Designing a minibinder for a DUF5069 domain-containing protein

The surface our binder covers is a patchwork of helices and loops, where acidic and basic side chains lie among aromatic rings and stretches of exposed backbone. It belongs to the target, a DUF5069 domain-containing protein from Verrucomicrobiota.

Target sequence: MSEHDWQQEFRQVWDRAERAWHAGRKTPGSMFSAADVAFLEGVGCSTQELFDFVDDAQRYGGDPDFATTLAVTAIRRDYFLNVLGGKPTGRTATMASLPSKAAEVDGISWLPRLIVKARLKLRGEMPADLMYGCAGDRPFLRRMNLTLPQFLELVRDSGADDRRIVSAVKQAAGLK

Starting minibinder, 63 residues: MKKPTKKQLIEAVKKAPFDAFGFFDKEDIEKVSKYTDAELDAFAERNGAYVDEKGEVQFKNYQ

Predicted structure:
Amino acid sequence: MSEHDWQQEFRQVWDRAERAWHAGRKTPGSMFSAADVAFLEGVGCSTQELFDFVDDAQRYGGDPDFATTLAVTAIRRDYFLNVLGGKPTGRTATMASLPSKAAEVDGISWLPRLIVKARLKLRGEMPADLMYGCAGDRPFLRRMNLTLPQFLELVRDSGADDRRIVSAVKQAAGLK
Amino acid sequence: MKKPTKKQLIEAVKKAPFDAFGFFDKEDIEKVSKYTDAELDAFAERNGAYVDEKGEVQFKNYQ
């Protein structure tokens, strides 16, 4: 499926998911048709991941919006197809494996956990209870003058180099 | 997942660990402590509040 065709189909899936939510279908299992599930798998997006974005958009006044959701999914899709060869890793992290929400790096709380979530997002290894771009991540990144796709790209480009990520976040936020 | 009591929910908002970024500030705490039962239920539902296996309130939407 071409780059333009998948984005147009993703928009249609998002629009159907929003309608499903308003009709009372507010779970990953009830929100999506079998055809939608098959499409999402092909772009490296789980039903849980798209459900979480749609659900938050309804609960938090349109945040995250579709444009953000598309941009995040495009970065994950590129990683899935071009770094992972279009093959799931077969691994899922546990919630216990993540840094606490209070963990700090250079005095910045939340950031150690968010770095790990971004890495899991890129690899498609997020457990169902974890969301890259959750209600905490979005305001945290806004305070740092970053967007969800910008941070995901930064983490992708930095690999295992945590210091590069932390330095870029501090620079974006104007922190010393 | 168990639904938190009103007392558990109010205490969880007061104890939220987001000190540096203030996810629940003093204004949020003040508002939540004055909510009716219906308003608390709506707040809990919006943020995905539940009681975990350890008896602690969690907010699913902040995971």

All structures and outcomes here come from computation, and none from experiment. Each trial edits the best binder so far, called the parent sequence, and is judged against it. At the start, the binder meets the target through its second helix, its fourth helix and its C-terminal loop.

Trial 1. F21K/Q63H: keep or toss, binding-wise?

Result: Keep; predicted binding improves. In the binder's second helix, F21 lies against target I108, F140, R143 and M144, whereas lysine only grazes R143. At the binder's tip, H63 preserves glutamine's contact with target M95 and its backbone hydrogen bonds to R113 and K117, but the side-chain bond moves from target R113 to K101. The contacts do not readily explain a gain despite so much lost packing. Both edits enter the parent sequence.

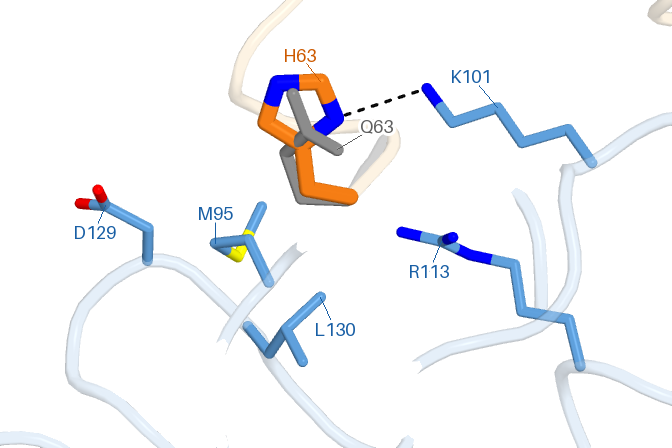
Q63H near target M95, K101 and R113, with the old side chain gray, the new one orange and target residues blue. These views use one predicted model apiece and draw its polar contacts as dashes; some don't hold up in repeat predictions, and the text doesn't count them.

Trial 2. Does E45Q/N61S favour or disfavour binding?

Result: It strongly disfavours predicted binding. Binder E45, in the fourth helix, forms a salt bridge with target R59. Binder N61, in the terminal loop, hydrogen-bonds to target D56, rests on Y60 and pairs backbones with A135. The variant cannot be placed reliably on the target, perhaps because glutamine lacks the charge or serine the reach.

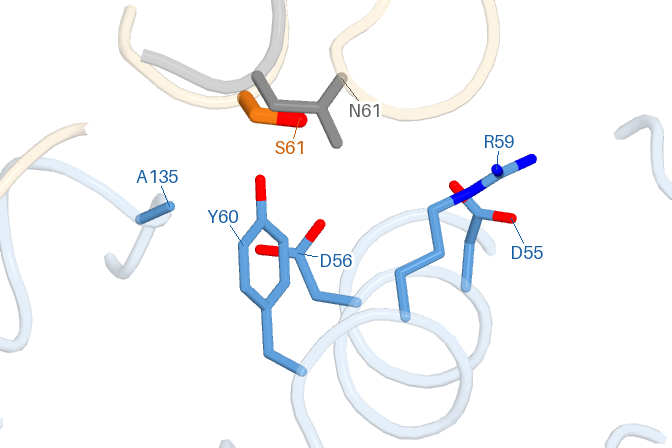
N61S beside target D56, Y60 and A135.

Trial 3. What happens to affinity when F59Y/N61D/Y62Q is introduced?

Result: Predicted affinity falls sharply, and no dependable binding arrangement emerges. In the parent sequence, strand residue F59 only brushes target K101, while loop residue Y62 bonds to K101 through its backbone and covers target A135 and G136. Losing that ring could hurt, as could bringing aspartate near the target's acidic D56.

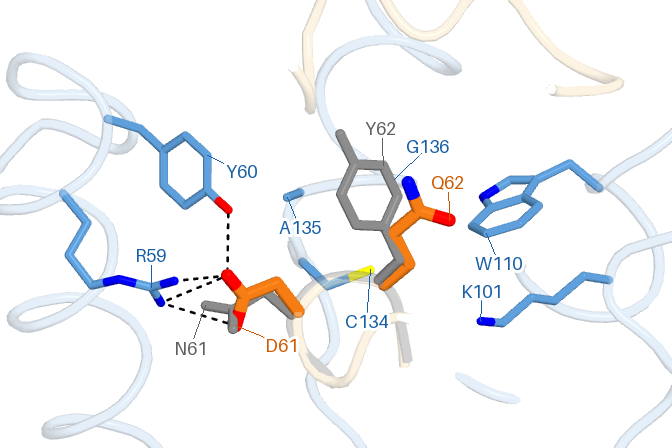
N61D/Y62Q with target Y60, K101, A135 and G136.

Trial 4. F23Q/Y62L: keep or toss?

Result: Toss; modelled binding worsens. In the binder's second helix, F23 sits against target W110 and G136. Glutamine bonds to the G136 backbone and touches target P139 but leaves W110. Binder L62 holds target K101 while giving up A135 and G136. Elsewhere, binder D19 gains a salt bridge to target R143, but the fourth helix loses contacts with target R59 and Y60. The new polar bonds seem a poor exchange.

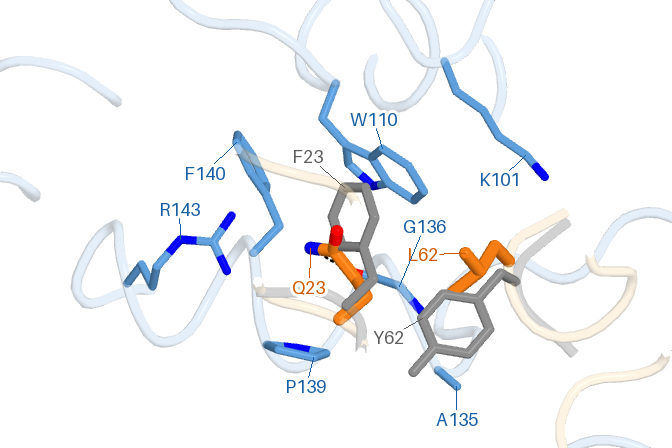
F23Q/Y62L among target K101, W110, G136 and P139.

Trial 5. Is binding favoured or disfavoured by K7E/E45K?

Result: It is heavily disfavoured in the prediction, which leaves the binder's position uncertain. Binder K7, in the first helix, has no lasting target contact, so suspicion falls on E45K, which offers target R59 a positive charge in place of its salt-bridge partner. The paired edits leave that unproven.

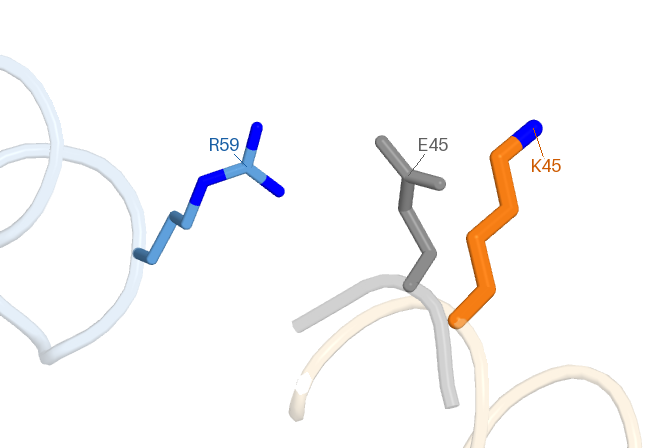
E45K opposite target R59.

Trial 6. What does H63M do to affinity?

Result: Computed affinity drops steeply, with no trustworthy placement of the binder. Histidine at the tip both touches target M95 and hydrogen-bonds to K101. Methionine offers flexible, greasy bulk but is a poor hydrogen-bond partner, so this lone edit suggests that the site needs more than packing.

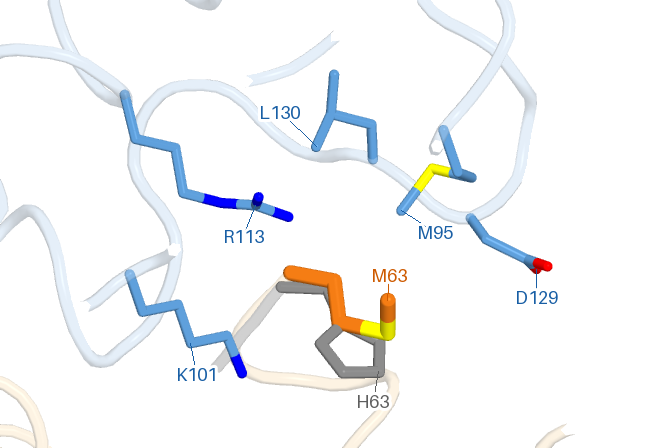
H63M beside target M95, K101 and R113.

Trial 7. R46K: keep or toss?

Result: Keep; binding is predicted to improve. In the binder's fourth helix, R46 leans on target R59 and Y60, with a backbone hydrogen bond to Y60. Lysine retains the Y60 contacts and trades packing against R59 for a backbone bond to it. A slimmer positive side chain may fit more easily beside that arginine. R46K joins the parent sequence.

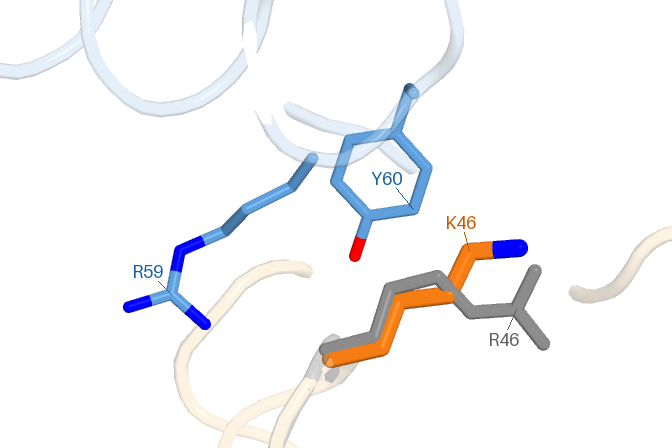
R46K alongside target R59 and Y60.

Trial 8. Would Y62P favour or disfavour binding?

Result: It greatly disfavours modelled binding, and the complex is no longer well defined. Proline removes the aromatic ring lying over target A135 and G136. It also restricts the binder's backbone where that backbone bonds to target K101. Either effect could explain the loss.

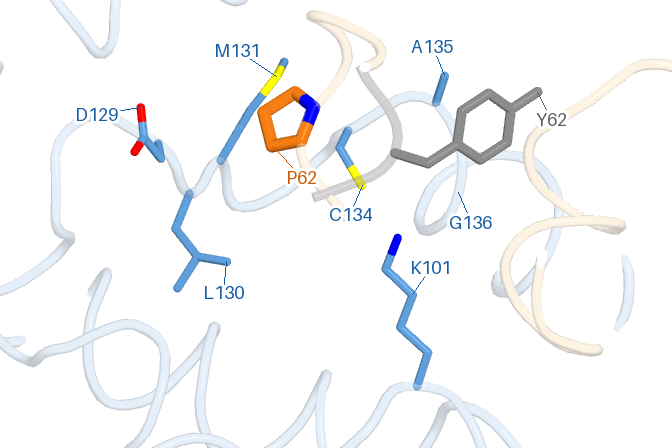
Y62P near target K101, A135 and G136.

Trial 9. How does affinity respond to K46D/Y62F?

Result: Expected affinity falls a long way, without a reliable structure to inspect. Aspartate shortens the binder side chain resting on target Y60 and reverses its charge. Phenylalanine removes only the hydroxyl from the ring over target A135 and G136. The first is chemically more drastic, but this trial cannot separate them.

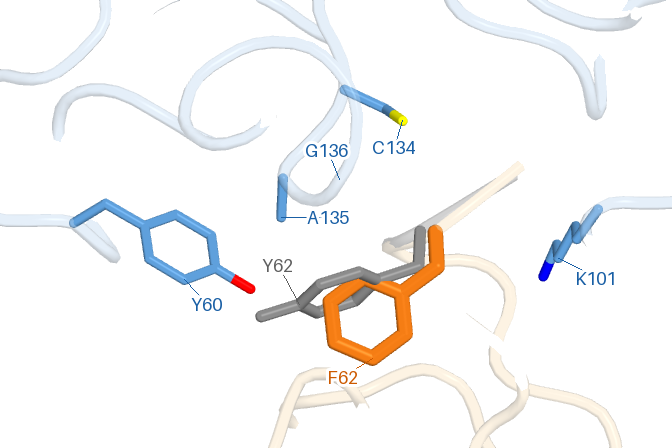
Y62F with target K101, A135 and G136.

Trial 10. N47H/N61K/Y62F: keep or toss?

Result: Keep; computed binding improves. Binder K61 forms salt bridges with target D55 and D56, where asparagine offered a hydrogen bond to D56. It preserves the backbone pairing with target A135, though it comes near the positive R59. In the fourth helix, H47 keeps asparagine's hydrogen bond to target Y60 and adds packing. Binder F62 still holds target K101 and A135.

Elsewhere, binder F23 gains contact with target G136 and P139, binder K60 forms a salt bridge with target D129, and binder H63 loses its backbone bond to target R113. All three edits pass into the parent sequence, with the credit undivided. Since Y62F is tolerated here, K46D becomes the likelier culprit in trial 9.

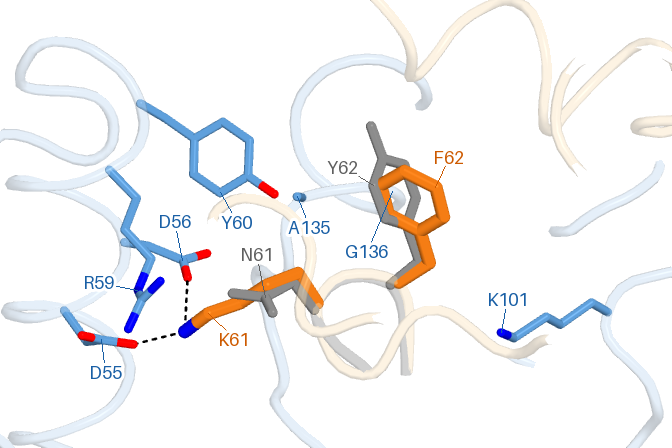
N61K/Y62F among target D55, D56, R59, K101 and A135.

Trial 11. Does D19E/H63W work for or against binding?

Result: Strongly against, by prediction. In the binder's second helix, D19 hydrogen-bonds to target S109, while the longer glutamate finds no stable partner. Binder W63 spreads across target M95, K101 and R113 but lacks histidine's hydrogen bond to K101. Added bulk apparently fails to make up for the lost polar contacts.

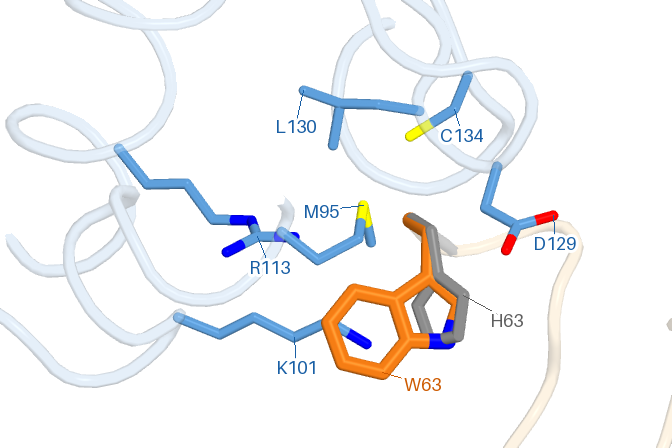
H63W beside target M95, K101 and R113.

Trial 12. What happens to affinity with F23S/K46I?

Result: Predicted affinity falls. Binder F23 covers target W110, G136 and P139, and serine exchanges these for contact with A135 and a bond to its backbone. Isoleucine touches target Y60 as lysine does, while the salt bridge from binder K60 to target D129 disappears. As in trial 4, the missing ring is a plausible cause.

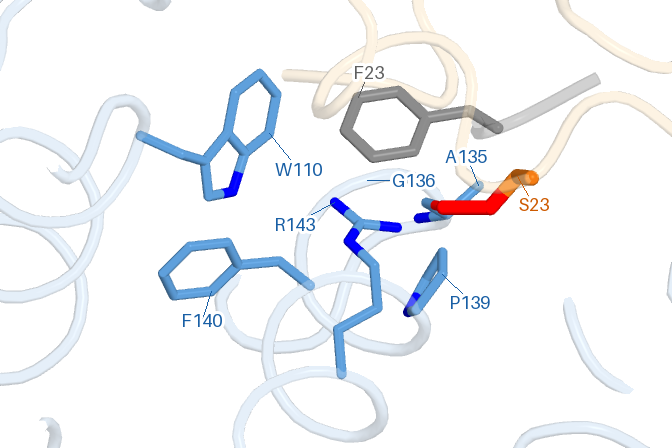
F23S near target W110, A135, G136 and P139.

Trial 13. F59D/H63D: keep or toss?

Result: Toss; modelled binding is far worse, and the binder finds no convincing seat. Aspartate might seem suited to target K101 and K117, but it is shorter than histidine and may miss its bonding geometry. Binder F59 hardly meets the target, so any harm from replacing it may come through the binder's own fold.

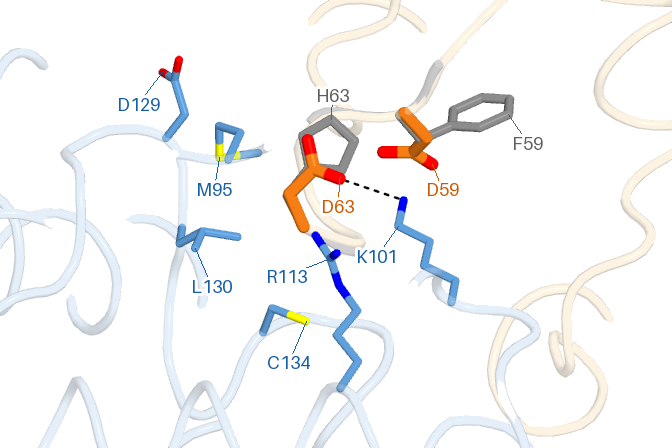
F59D/H63D with target M95, K101, R113 and D129.

Trial 14. Does K61L/H63F favour or disfavour binding?

Result: It severely disfavours predicted binding, leaving the new contacts uncertain. Leucine cannot make lysine's salt bridges to target D55 and D56, and phenylalanine cannot make histidine's hydrogen bond to target K101. Both edits probably leave charged groups facing hydrocarbon.

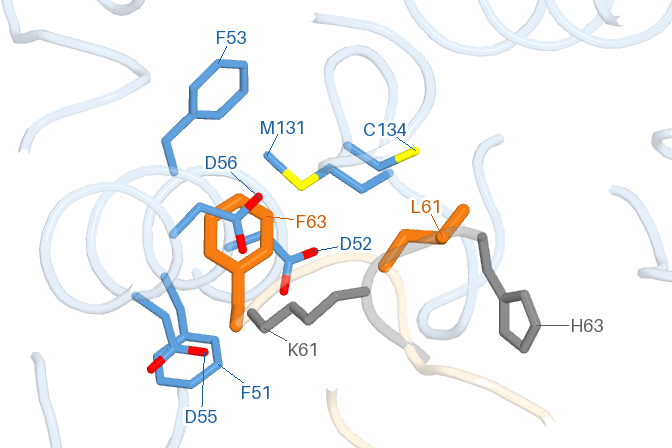
K61L/H63F laid onto the parent sequence's pose, with target D52, D55, D56 and M131.

Trial 15. Which way does affinity move with D19Q/S33D?

Result: Computed affinity rises. Binder Q19 keeps aspartate's hydrogen bond to target S109, adds bonds to the S109 backbone and R143, and settles against W110. An amide can both donate and accept hydrogen bonds, which may explain why it engages where the similarly sized glutamate does not. Binder loop position 33 has no persistent target contact before or after, so D19Q is the likelier contributor, though it is not tested alone. Binder K60 loses its salt bridge to target D129. Both edits are carried forward.

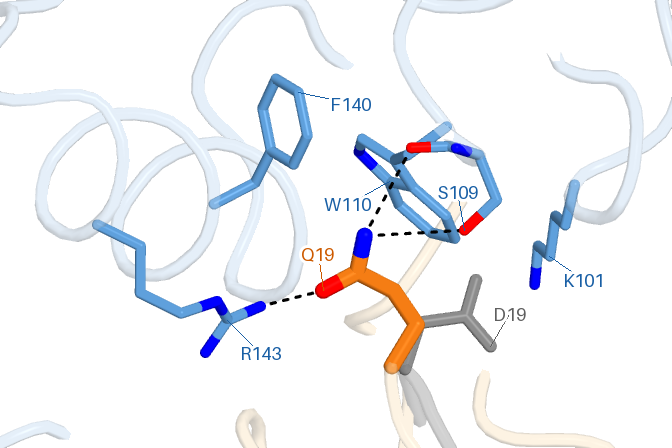
D19Q among target S109, W110 and R143.

Trial 16. K61V/F62I: keep or toss?

Result: Toss; predicted binding deteriorates badly, and no clear docking remains. Valine removes the charge facing target D55 and D56, and isoleucine removes the ring on target A135. Both branch close to the backbone, which might also distort the loop.

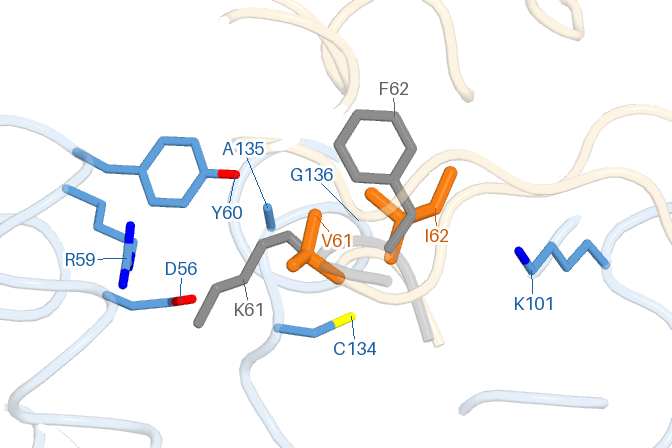
K61V/F62I near target D56, Y60, K101 and A135.

Trial 17. Is Q58G/F62M/H63S favourable or unfavourable for binding?

Result: It is predicted to be unfavourable. Glycine removes the binder strand's glancing contact from Q58 to target K101, while M62 reproduces phenylalanine's contacts. Binder S63 abandons target M95, K101 and K117 for R113, L130 and the M131 backbone. The rearranged tip or a looser strand could be responsible.

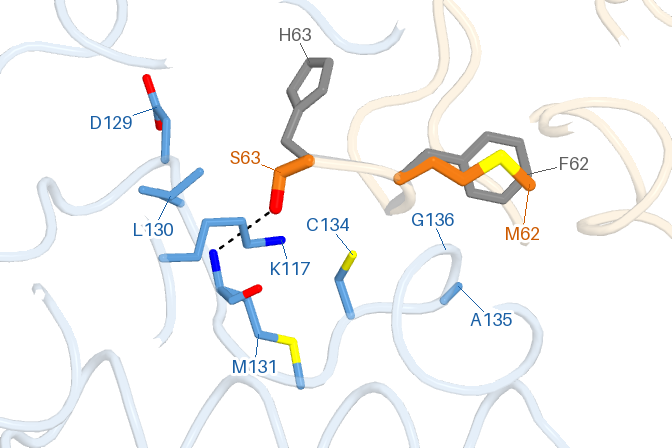
F62M/H63S with target K117, L130, M131 and A135.

Trial 18. What becomes of affinity when K61W is introduced?

Result: Modelled affinity plunges, and the binder's placement is doubtful. Tryptophan removes the like charge near target R59 but also forfeits the salt bridges to D55 and D56. Since neutral asparagine is accommodated here, bulk and the loss of a well-placed polar group probably matter as well as charge.

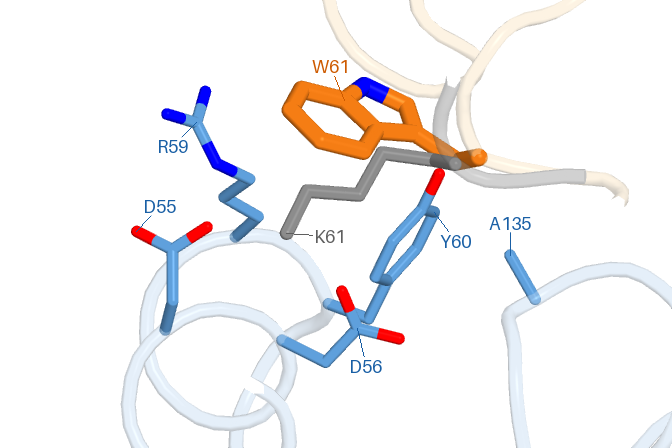
K61W beside target D55, D56, R59 and Y60.

The best design overall carries D19Q/F21K/S33D/R46K/N47H/N61K/Y62F/Q63H. It is predicted to bind far better than the starting design, and its interface is modelled with confidence.

Final sequence: MKKPTKKQLIEAVKKAPFQAKGFFDKEDIEKVDKYTDAELDAFAEKHGAYVDEKGEVQFKKFH

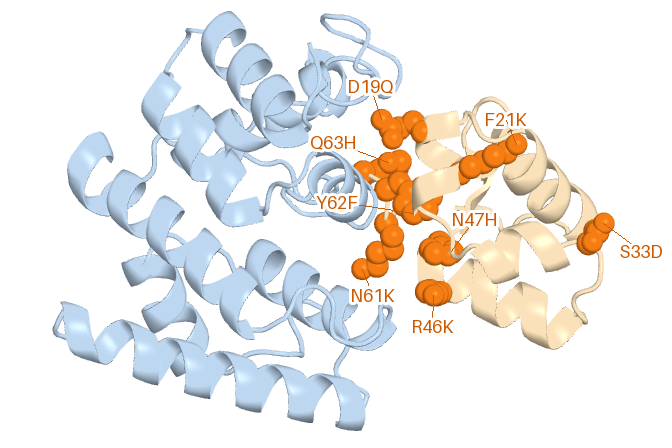
The final complex, with the target pale blue, the binder pale orange and side chains that differ from the start as orange spheres.

So what does this target want? In the binder's terminal loop, the predictions favour lysine at 61 reaching target D55 and D56, an aromatic ring at 62 over target A135, and histidine at 63 between target M95 and K101. The loop's backbone also bonds to target A135, K101 and K117. In the fourth helix, they favour an acid at 45 facing target R59, with lysine at 46 and histidine at 47 against target Y60. In the second helix, they favour glutamine at 19 for target S109 and R143, and phenylalanine at 23 across target W110, G136 and P139. A ring at binder position 21 appears dispensable.

The clearest things to avoid in the binder, each tested alone, are tryptophan at 61, proline at 62 and methionine at 63. Less directly, from combined edits, the predictions also discourage losing the acid at 45 or the ring at 23, adding an acid at 46, and placing small, acidic or greasy side chains at 61 or 63.